Engineer: The target is the protein archease, from the TACK group. Its sequence is MPGERGFEFLEHTADQYVRAYGPDLKAAFEEAAKGLFATMTDLSAVRPEEEVEVEVEGGDLKALLYNWLEALLVRFEIDGLLLSDFEVLEISGHGKGPYRLRARARGERFDPERHPQYVGVKAITYHLMEVEEREGRVELKFLLDI

The starting minibinder is GIKEEKVKLLGVYLIIEGEKPEVSDDLLKLVEETVEEAKKSKKEIDGYIRQIAYVKDKDGNEVLIKVVLDKDTKEPIYLRARIFPN

The two are predicted to dock like this:
């Protein structure tokens, strides 16, 4: 089906290895963000009530992905904001870069009575990072340092 | 489990986590050094500068330090240190 999208956790001995995919870059980046927060908590427990705007740049798609995930992690670290709903509004750069991404993300402040504490993320890494684009499909892989 | 302690540093709270988190002059100095490294950074993400340091304290414990600065003022917004005992 056009529009097939998702994320999954791949086997790794020490860290969280995430695969995210969708029909285009926007969908894949949204699924990557879900994978980040699904590492830390139960996404279904996070109400998408507070909205933030996010804008990042990258010299290539890997840098863009890194900066995207890092910006979201920073919002959690600063404000305790767990995010569960992601809307990438625009990605520019036309395959060459530099790329710019603009998005909205929604969630709520962490509440230990409602949000399970799975695994904390120490850092986004470039290790094992892949960005693959094909006809009607984008696949991302990245390793979270936990 | 993991416990937290807080100490005021550089106008914000430093959050120190670990099984037995303790405030020490050595740790505070490591955090201050990481802040100084962040101020030299040209890398800005979403209006912030973030710096991570993996260091050892005087007791040989691994310490993960995270620093976030405001891009314009260069002042700390968020300071965190997690101590992993050796």
């Amino acid at each position: 089906m056009p529009g097939e999208r998702g994320f999954e956790f791949l086997e790794h001995t020490a860290d969280q290895y995430v695969r995210a995919y969708g029909p285009d870059l926007k969908a894949a980046f949204e699924e990557a963000a879900k994978g980040l927060f699904a590492t830390m908590t139960d996404l279904s427990a996070v109400r998408p009530e507070e909205e933030v705007e996010v804008e990042v740049e990258g010299g290539d798609l890997k840098a863009l992905l890194y900066n995207w995930l890092e910006a979201l992690l920073v919002r959690f670290e600063i404000d305790g904001l767990l995010l569960s709903d992601f809307e990438v509004l625009e990605i520019s750069g036309h395959g060459k870069g530099p790329y710019r991404l603009r998005a909205r993300a929604r969630g709520e402040r962490f509440d230990p009575e409602r949000h399970p504490q799975y695994v904390g993320v120490k850092a986004i890494t470039y290790h094992l990072m892949e960005v693959e684009e094909r006809e009607g499909r984008v696949e991302l892989k990245f390793l979270l340092d936990i | 489990g993991i416990k937290e302690e807080k100490v005021k540093l550089l106008g914000v709270y430093l959050i120190i986590e670990g099984e037995k988190p303790e405030v020490s002059d050595d740790l505070l100095k490591l955090v201050e050094e990481t802040v100084e490294e962040a101020k030299k950074s040209k890398k800005e993400i979403d209006g912030y500068i973030r710096q991570i340091a993996y260091v050892k304290d005087k007791d040989g414990n691994e310490v993960l330090i995270k620093v976030v600065l405001d891009k314009d003022t260069k002042e700390p917004i968020y300071l965190r240190a997690r101590i992993f005992p050796n």

Analyst: All structures and binding changes here are computed predictions, not measurements.

Engineer: Binder L64, on strand 4, rests against target K122. True or false: L64F is predicted to boost affinity.

Analyst: True, predicted affinity rises sharply, and this design becomes the incumbent. F64 still meets K122, perhaps offering its long side chain a broader surface. Binder R50 gains a hydrogen bond to target Y66 and loses its salt bridge to target E77. Binder K66 gains a salt bridge to target E70, giving up its packing on K122 and its hydrogen bond to the target's V121 backbone.

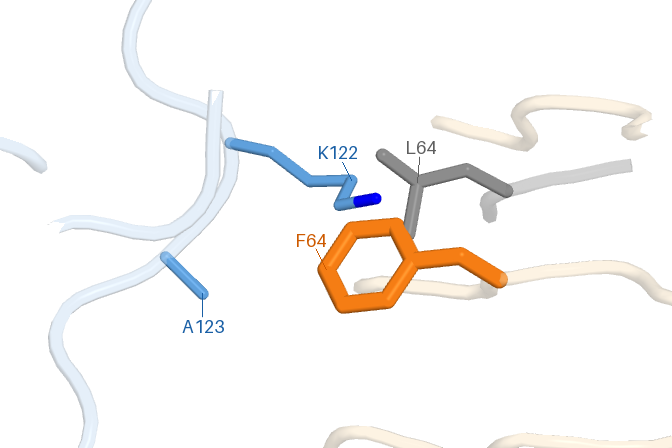
L64F beside target K122 and A123, with the old side chain gray, the new one orange and target residues blue. In every panel, a dashed line is a polar contact in that particular model; only those that persist from model to model count as bonds in the text.

Engineer: Binder loop residue D46 touches target V54 and A71, hydrogen-bonds to the E55 backbone and forms a salt bridge with R75. Is D46Y predicted to strengthen or weaken binding?

Analyst: Predicted to weaken it greatly. No reliable bound arrangement emerges, probably because tyrosine removes the charge that pairs with R75 and adds considerable bulk.

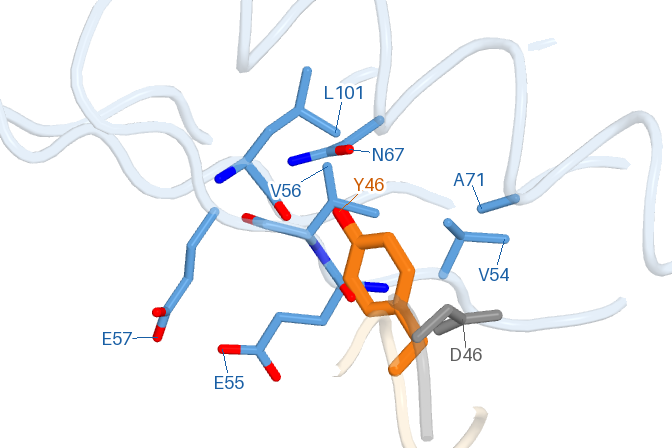
D46Y laid onto the incumbent's pose, near target V54, E55 and A71.

Engineer: Binder Y54, on strand 3, only grazes target A123 and D145. Say we make Y54H. Gain, loss, or no real change?

Analyst: A large predicted loss, with no dependable pose. Such light contact hardly explains it, though Y54 hydrogen-bonds to D145 in the starting design, and histidine may not reach as far.

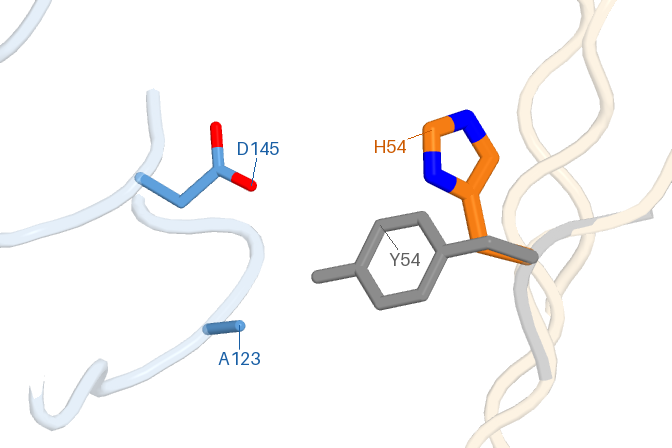
Y54H overlaid on the incumbent's pose, beside target A123 and D145.

Engineer: Binder loop residue I45 nestles against N67, E70 and A71 on a target helix. Verdict on I45P?

Analyst: Strongly detrimental in the prediction, leaving the binder's placement uncertain. Proline restricts the backbone and probably cannot cover the helix as isoleucine does.

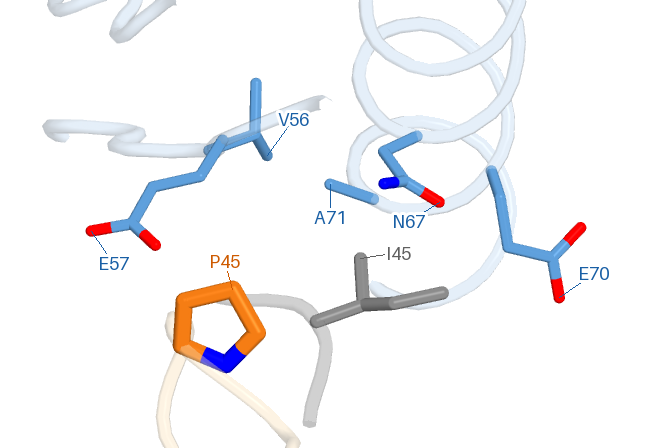
I45P laid onto the incumbent's pose, near target N67, E70 and A71.

Engineer: Back to binder D46, which engages target R75 and the E55 backbone. True or false: D46E would boost predicted affinity.

Analyst: False; predicted affinity falls steeply, and no convincing complex forms. Glutamate keeps the charge but adds a carbon, which suggests that the carboxylate's exact position matters.

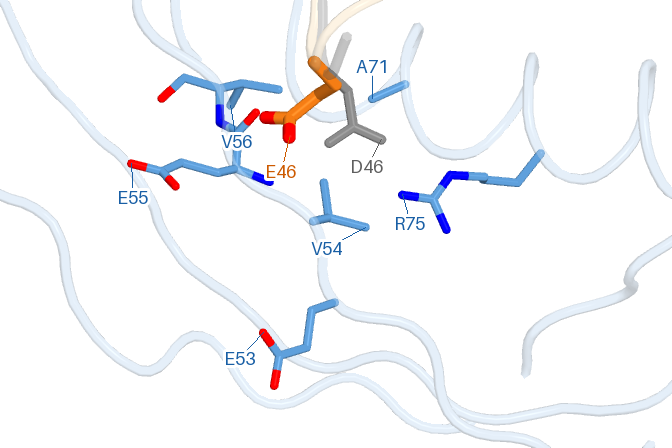
D46E superimposed on the incumbent's pose, with target V54, E55, A71 and R75.

Engineer: Binder I77, on strand 5, leans on target I78. Is I77A predicted to strengthen or weaken binding?

Analyst: Predicted to strengthen it, so I77A joins L64F in the incumbent. Alanine still touches I78. The branched isoleucine may fit awkwardly here, but the contacts show no clear cause.

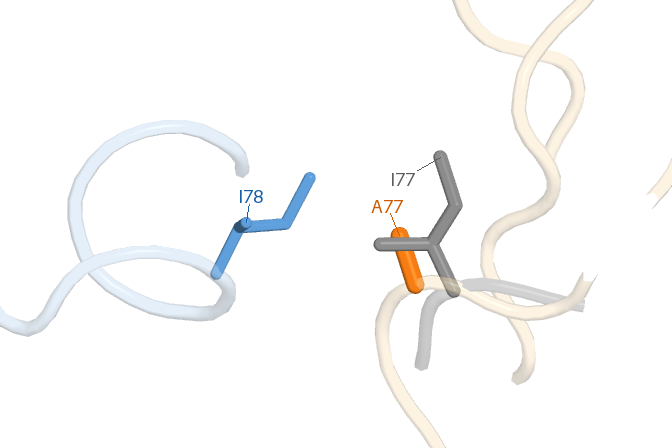
I77A next to target I78.

Engineer: Say we make I45V, shortening the binder side chain that lies against target N67, E70 and A71. Gain, loss, or no real change?

Analyst: A heavy predicted loss, without a trustworthy pose. Valine keeps the branching and is just one carbon smaller, so the helix patch seems to need isoleucine's full reach.

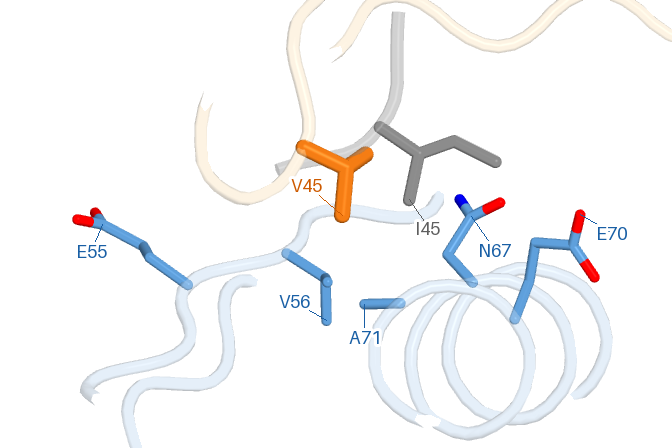
I45V with target N67, E70 and A71.

Engineer: And the verdict on I45L, changing the same isoleucine on that helix patch?

Analyst: Predicted to be very detrimental. Leucine reaches the same target residues, but the binder shifts position. Since the two side chains are equal in size, the location of the branch probably matters too.

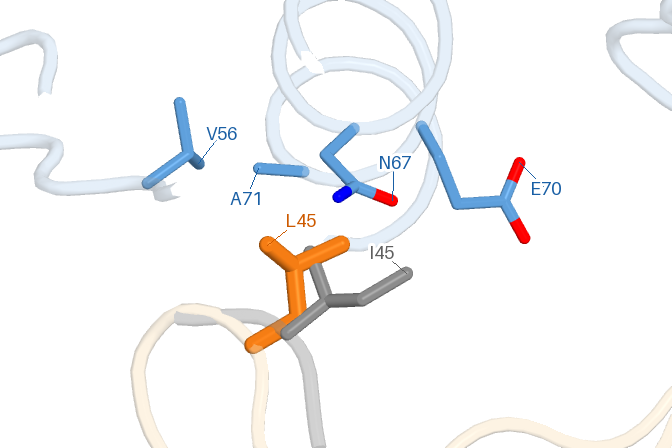
I45L alongside target N67, E70 and A71.

Engineer: Binder Y78, on strand 5, lies against target E77. True or false: Y78G is expected to raise affinity.

Analyst: False; computed affinity drops a long way, and the binding mode is unresolved. Glycine removes the ring's packing surface and may also loosen the strand.

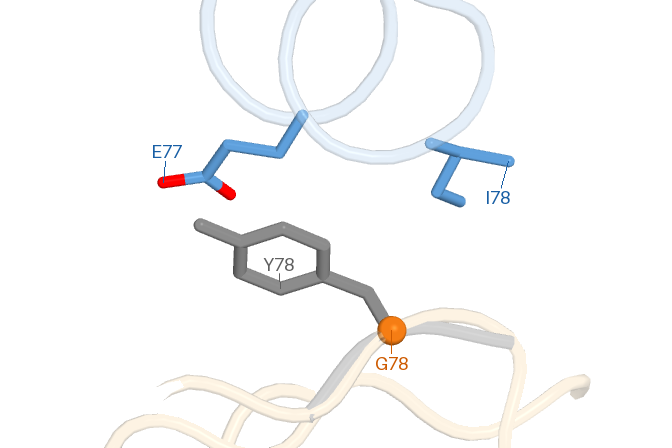
Y78G laid onto the incumbent's pose, near target E77 and I78.

Engineer: Binder R50, on strand 3, presses against target Y66 and E70, with a hydrogen bond to the first and a salt bridge to the second. Is R50K predicted to strengthen or weaken binding?

Analyst: Predicted to weaken it severely, with no well-defined complex. Keeping the positive charge is evidently not enough. Lysine's compact charged tip may sit poorly here.

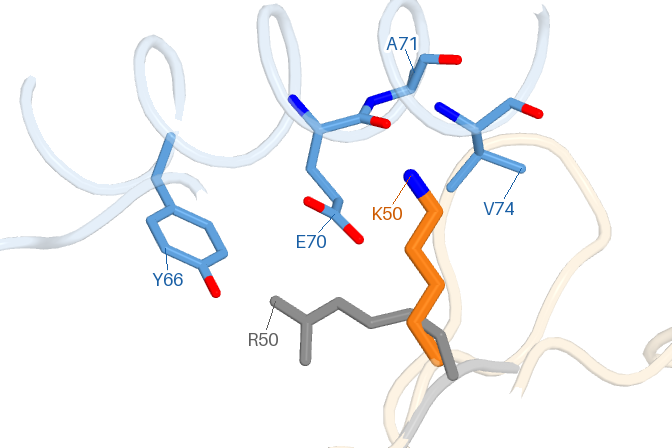
R50K overlaid on the incumbent's pose, by target Y66, E70 and V74.

Engineer: Say we make D46G, removing the binder side chain that pairs with target R75. Gain, loss, or no real change?

Analyst: A large computed loss, and the binder finds no reliable position. With tyrosine and glutamate also faring badly, this site appears to need a short, acidic side chain.

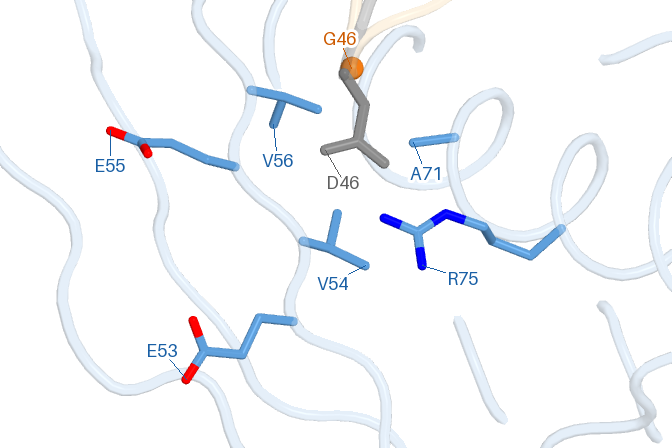
D46G placed on the incumbent's pose, near target V54, E55, A71 and R75.

Engineer: Binder K66, on strand 4, forms salt bridges with target E70 and E77 and also rests against E77. Verdict on K66N?

Analyst: Highly detrimental to predicted binding, with the pose left in doubt. Asparagine is neutral and probably too short to span those glutamates.

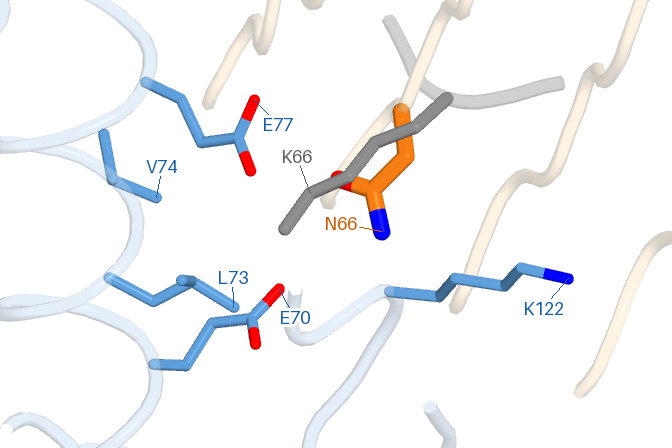
K66N among target E70, E77 and K122.

Engineer: Binder R50 still bonds to target Y66 and E70. True or false: R50V would boost predicted affinity.

Analyst: True, predicted affinity goes up, and R50V enters the incumbent. Valine touches E70 without the hydrogen bond or salt bridge, so those are dispensable. A small side chain that favors strands may cost less to hold in place than flexible, charged arginine or lysine.

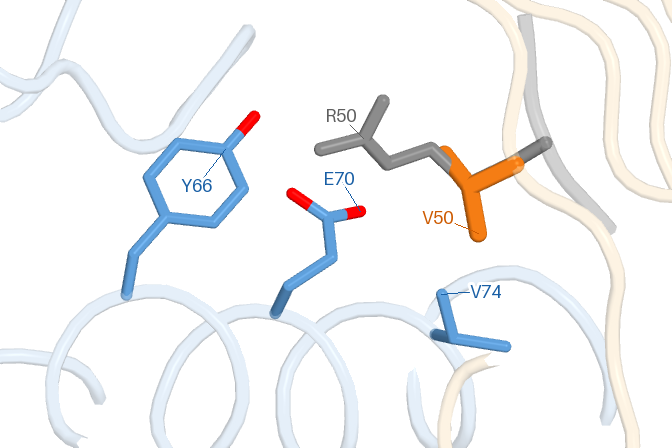
R50V beside target Y66, E70 and V74.

Engineer: Binder A77 contacts target I78. Is A77K predicted to strengthen or weaken binding?

Analyst: Neither; predicted binding stays about the same, and the incumbent keeps alanine. Lysine also touches I78. Its length is tolerated, which hints that isoleucine's drawback here is shape more than size.

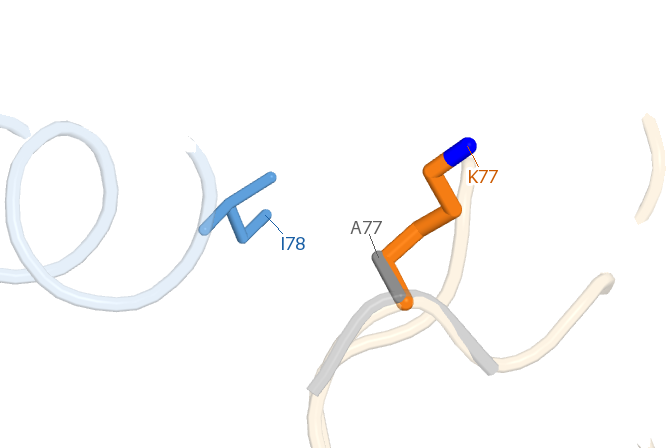
A77K next to target I78.

Engineer: Binder D25, on helix 1, has no lasting contact with the target. Say we make D25E. Gain, loss, or no real change?

Analyst: No real change is predicted, so D25 stays. Glutamate makes no consistent contact either, and it keeps the same charge.

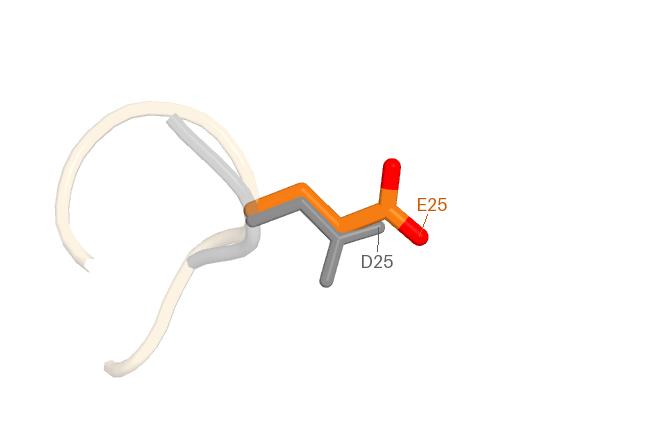
D25E, with no target residue close enough to draw.

Engineer: Binder V50 sits against target E70. Verdict on V50L?

Analyst: Detrimental, by prediction. Leucine still meets E70, and binder K66 gains a hydrogen bond to the target's K122 backbone, but binder I45 loses its contact with E70. The larger side chain may disturb the neighboring packing.

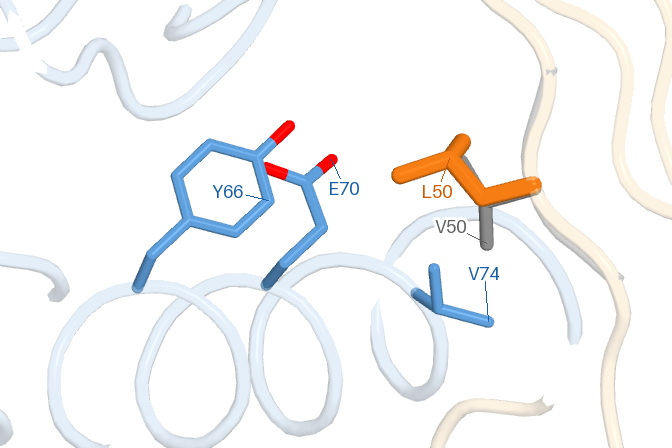
V50L with target Y66, E70 and V74.

Engineer: Binder K66 pairs with target E70 and E77. True or false: K66L is predicted to improve affinity.

Analyst: False; modelled affinity plunges, and no credible pose appears. Leucine offers hydrocarbon surface but no charge. Together with K66N, this suggests that the salt bridges are what count.

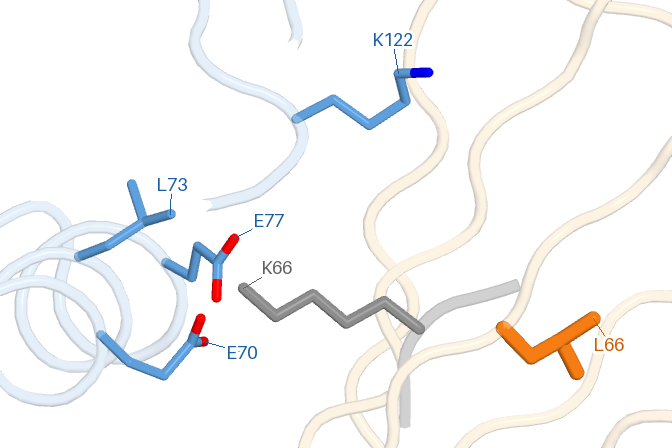
K66L laid onto the incumbent's pose, near target E70, L73, E77 and K122.

Engineer: Binder Y78 rests on target E77. Is Y78R predicted to strengthen or weaken binding?

Analyst: Predicted to weaken it greatly. Arginine still touches E77 but forms no salt bridge, despite the opposite charge. Given the glycine result, tyrosine's ring probably supplies a fit that neither replacement matches.

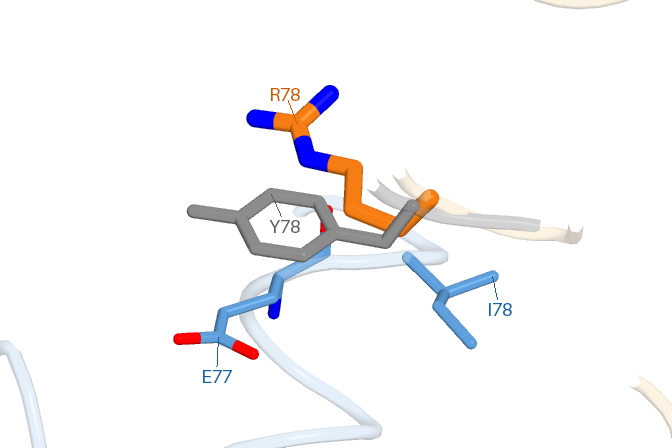
Y78R beside target E77 and I78.

Engineer: Which design is best overall?

Analyst: The one carrying L64F, I77A and R50V, which is predicted to bind far better than the start and has a confidently modelled interface. Its sequence is GIKEEKVKLLGVYLIIEGEKPEVSDDLLKLVEETVEEAKKSKKEIDGYIVQIAYVKDKDGNEVFIKVVLDKDTKEPAYLRARIFPN

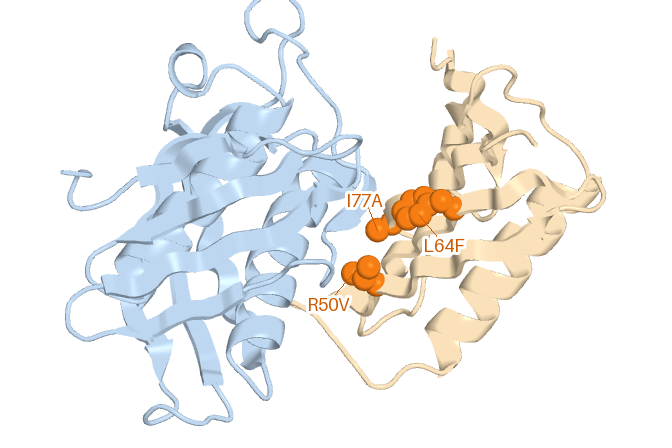
The whole final complex, with the target pale blue, the binder pale orange and side chains that differ from the start as orange spheres.

Engineer: What does this target want from a binder?

Analyst: The predictions favor a precise fit along the target's helical face from N67 to I78. In the binder loop, that means isoleucine at 45 against target N67, E70 and A71, and aspartate at 46 for target R75 and the E55 backbone. On the binder strands, they favor positive lysine at 66 between target E70 and E77, tyrosine at 78 against E77, and compact valine at 50. Alanine suffices at 77, where lysine does about as well. Binder Y48 and V68 also contact target V74, though no edit tests them.

Beside the helix, the predictions favor aromatic binder residues: phenylalanine at 64 over target K122 and A123, and tyrosine at 54 hydrogen-bonding to target D145.

They argue against neutralizing binder positions 46 or 66, removing the ring at 78, or putting lysine or leucine at 50. They also warn against assuming that a similar side chain is safe, since I45V, I45L and D46E each cost a great deal of predicted binding.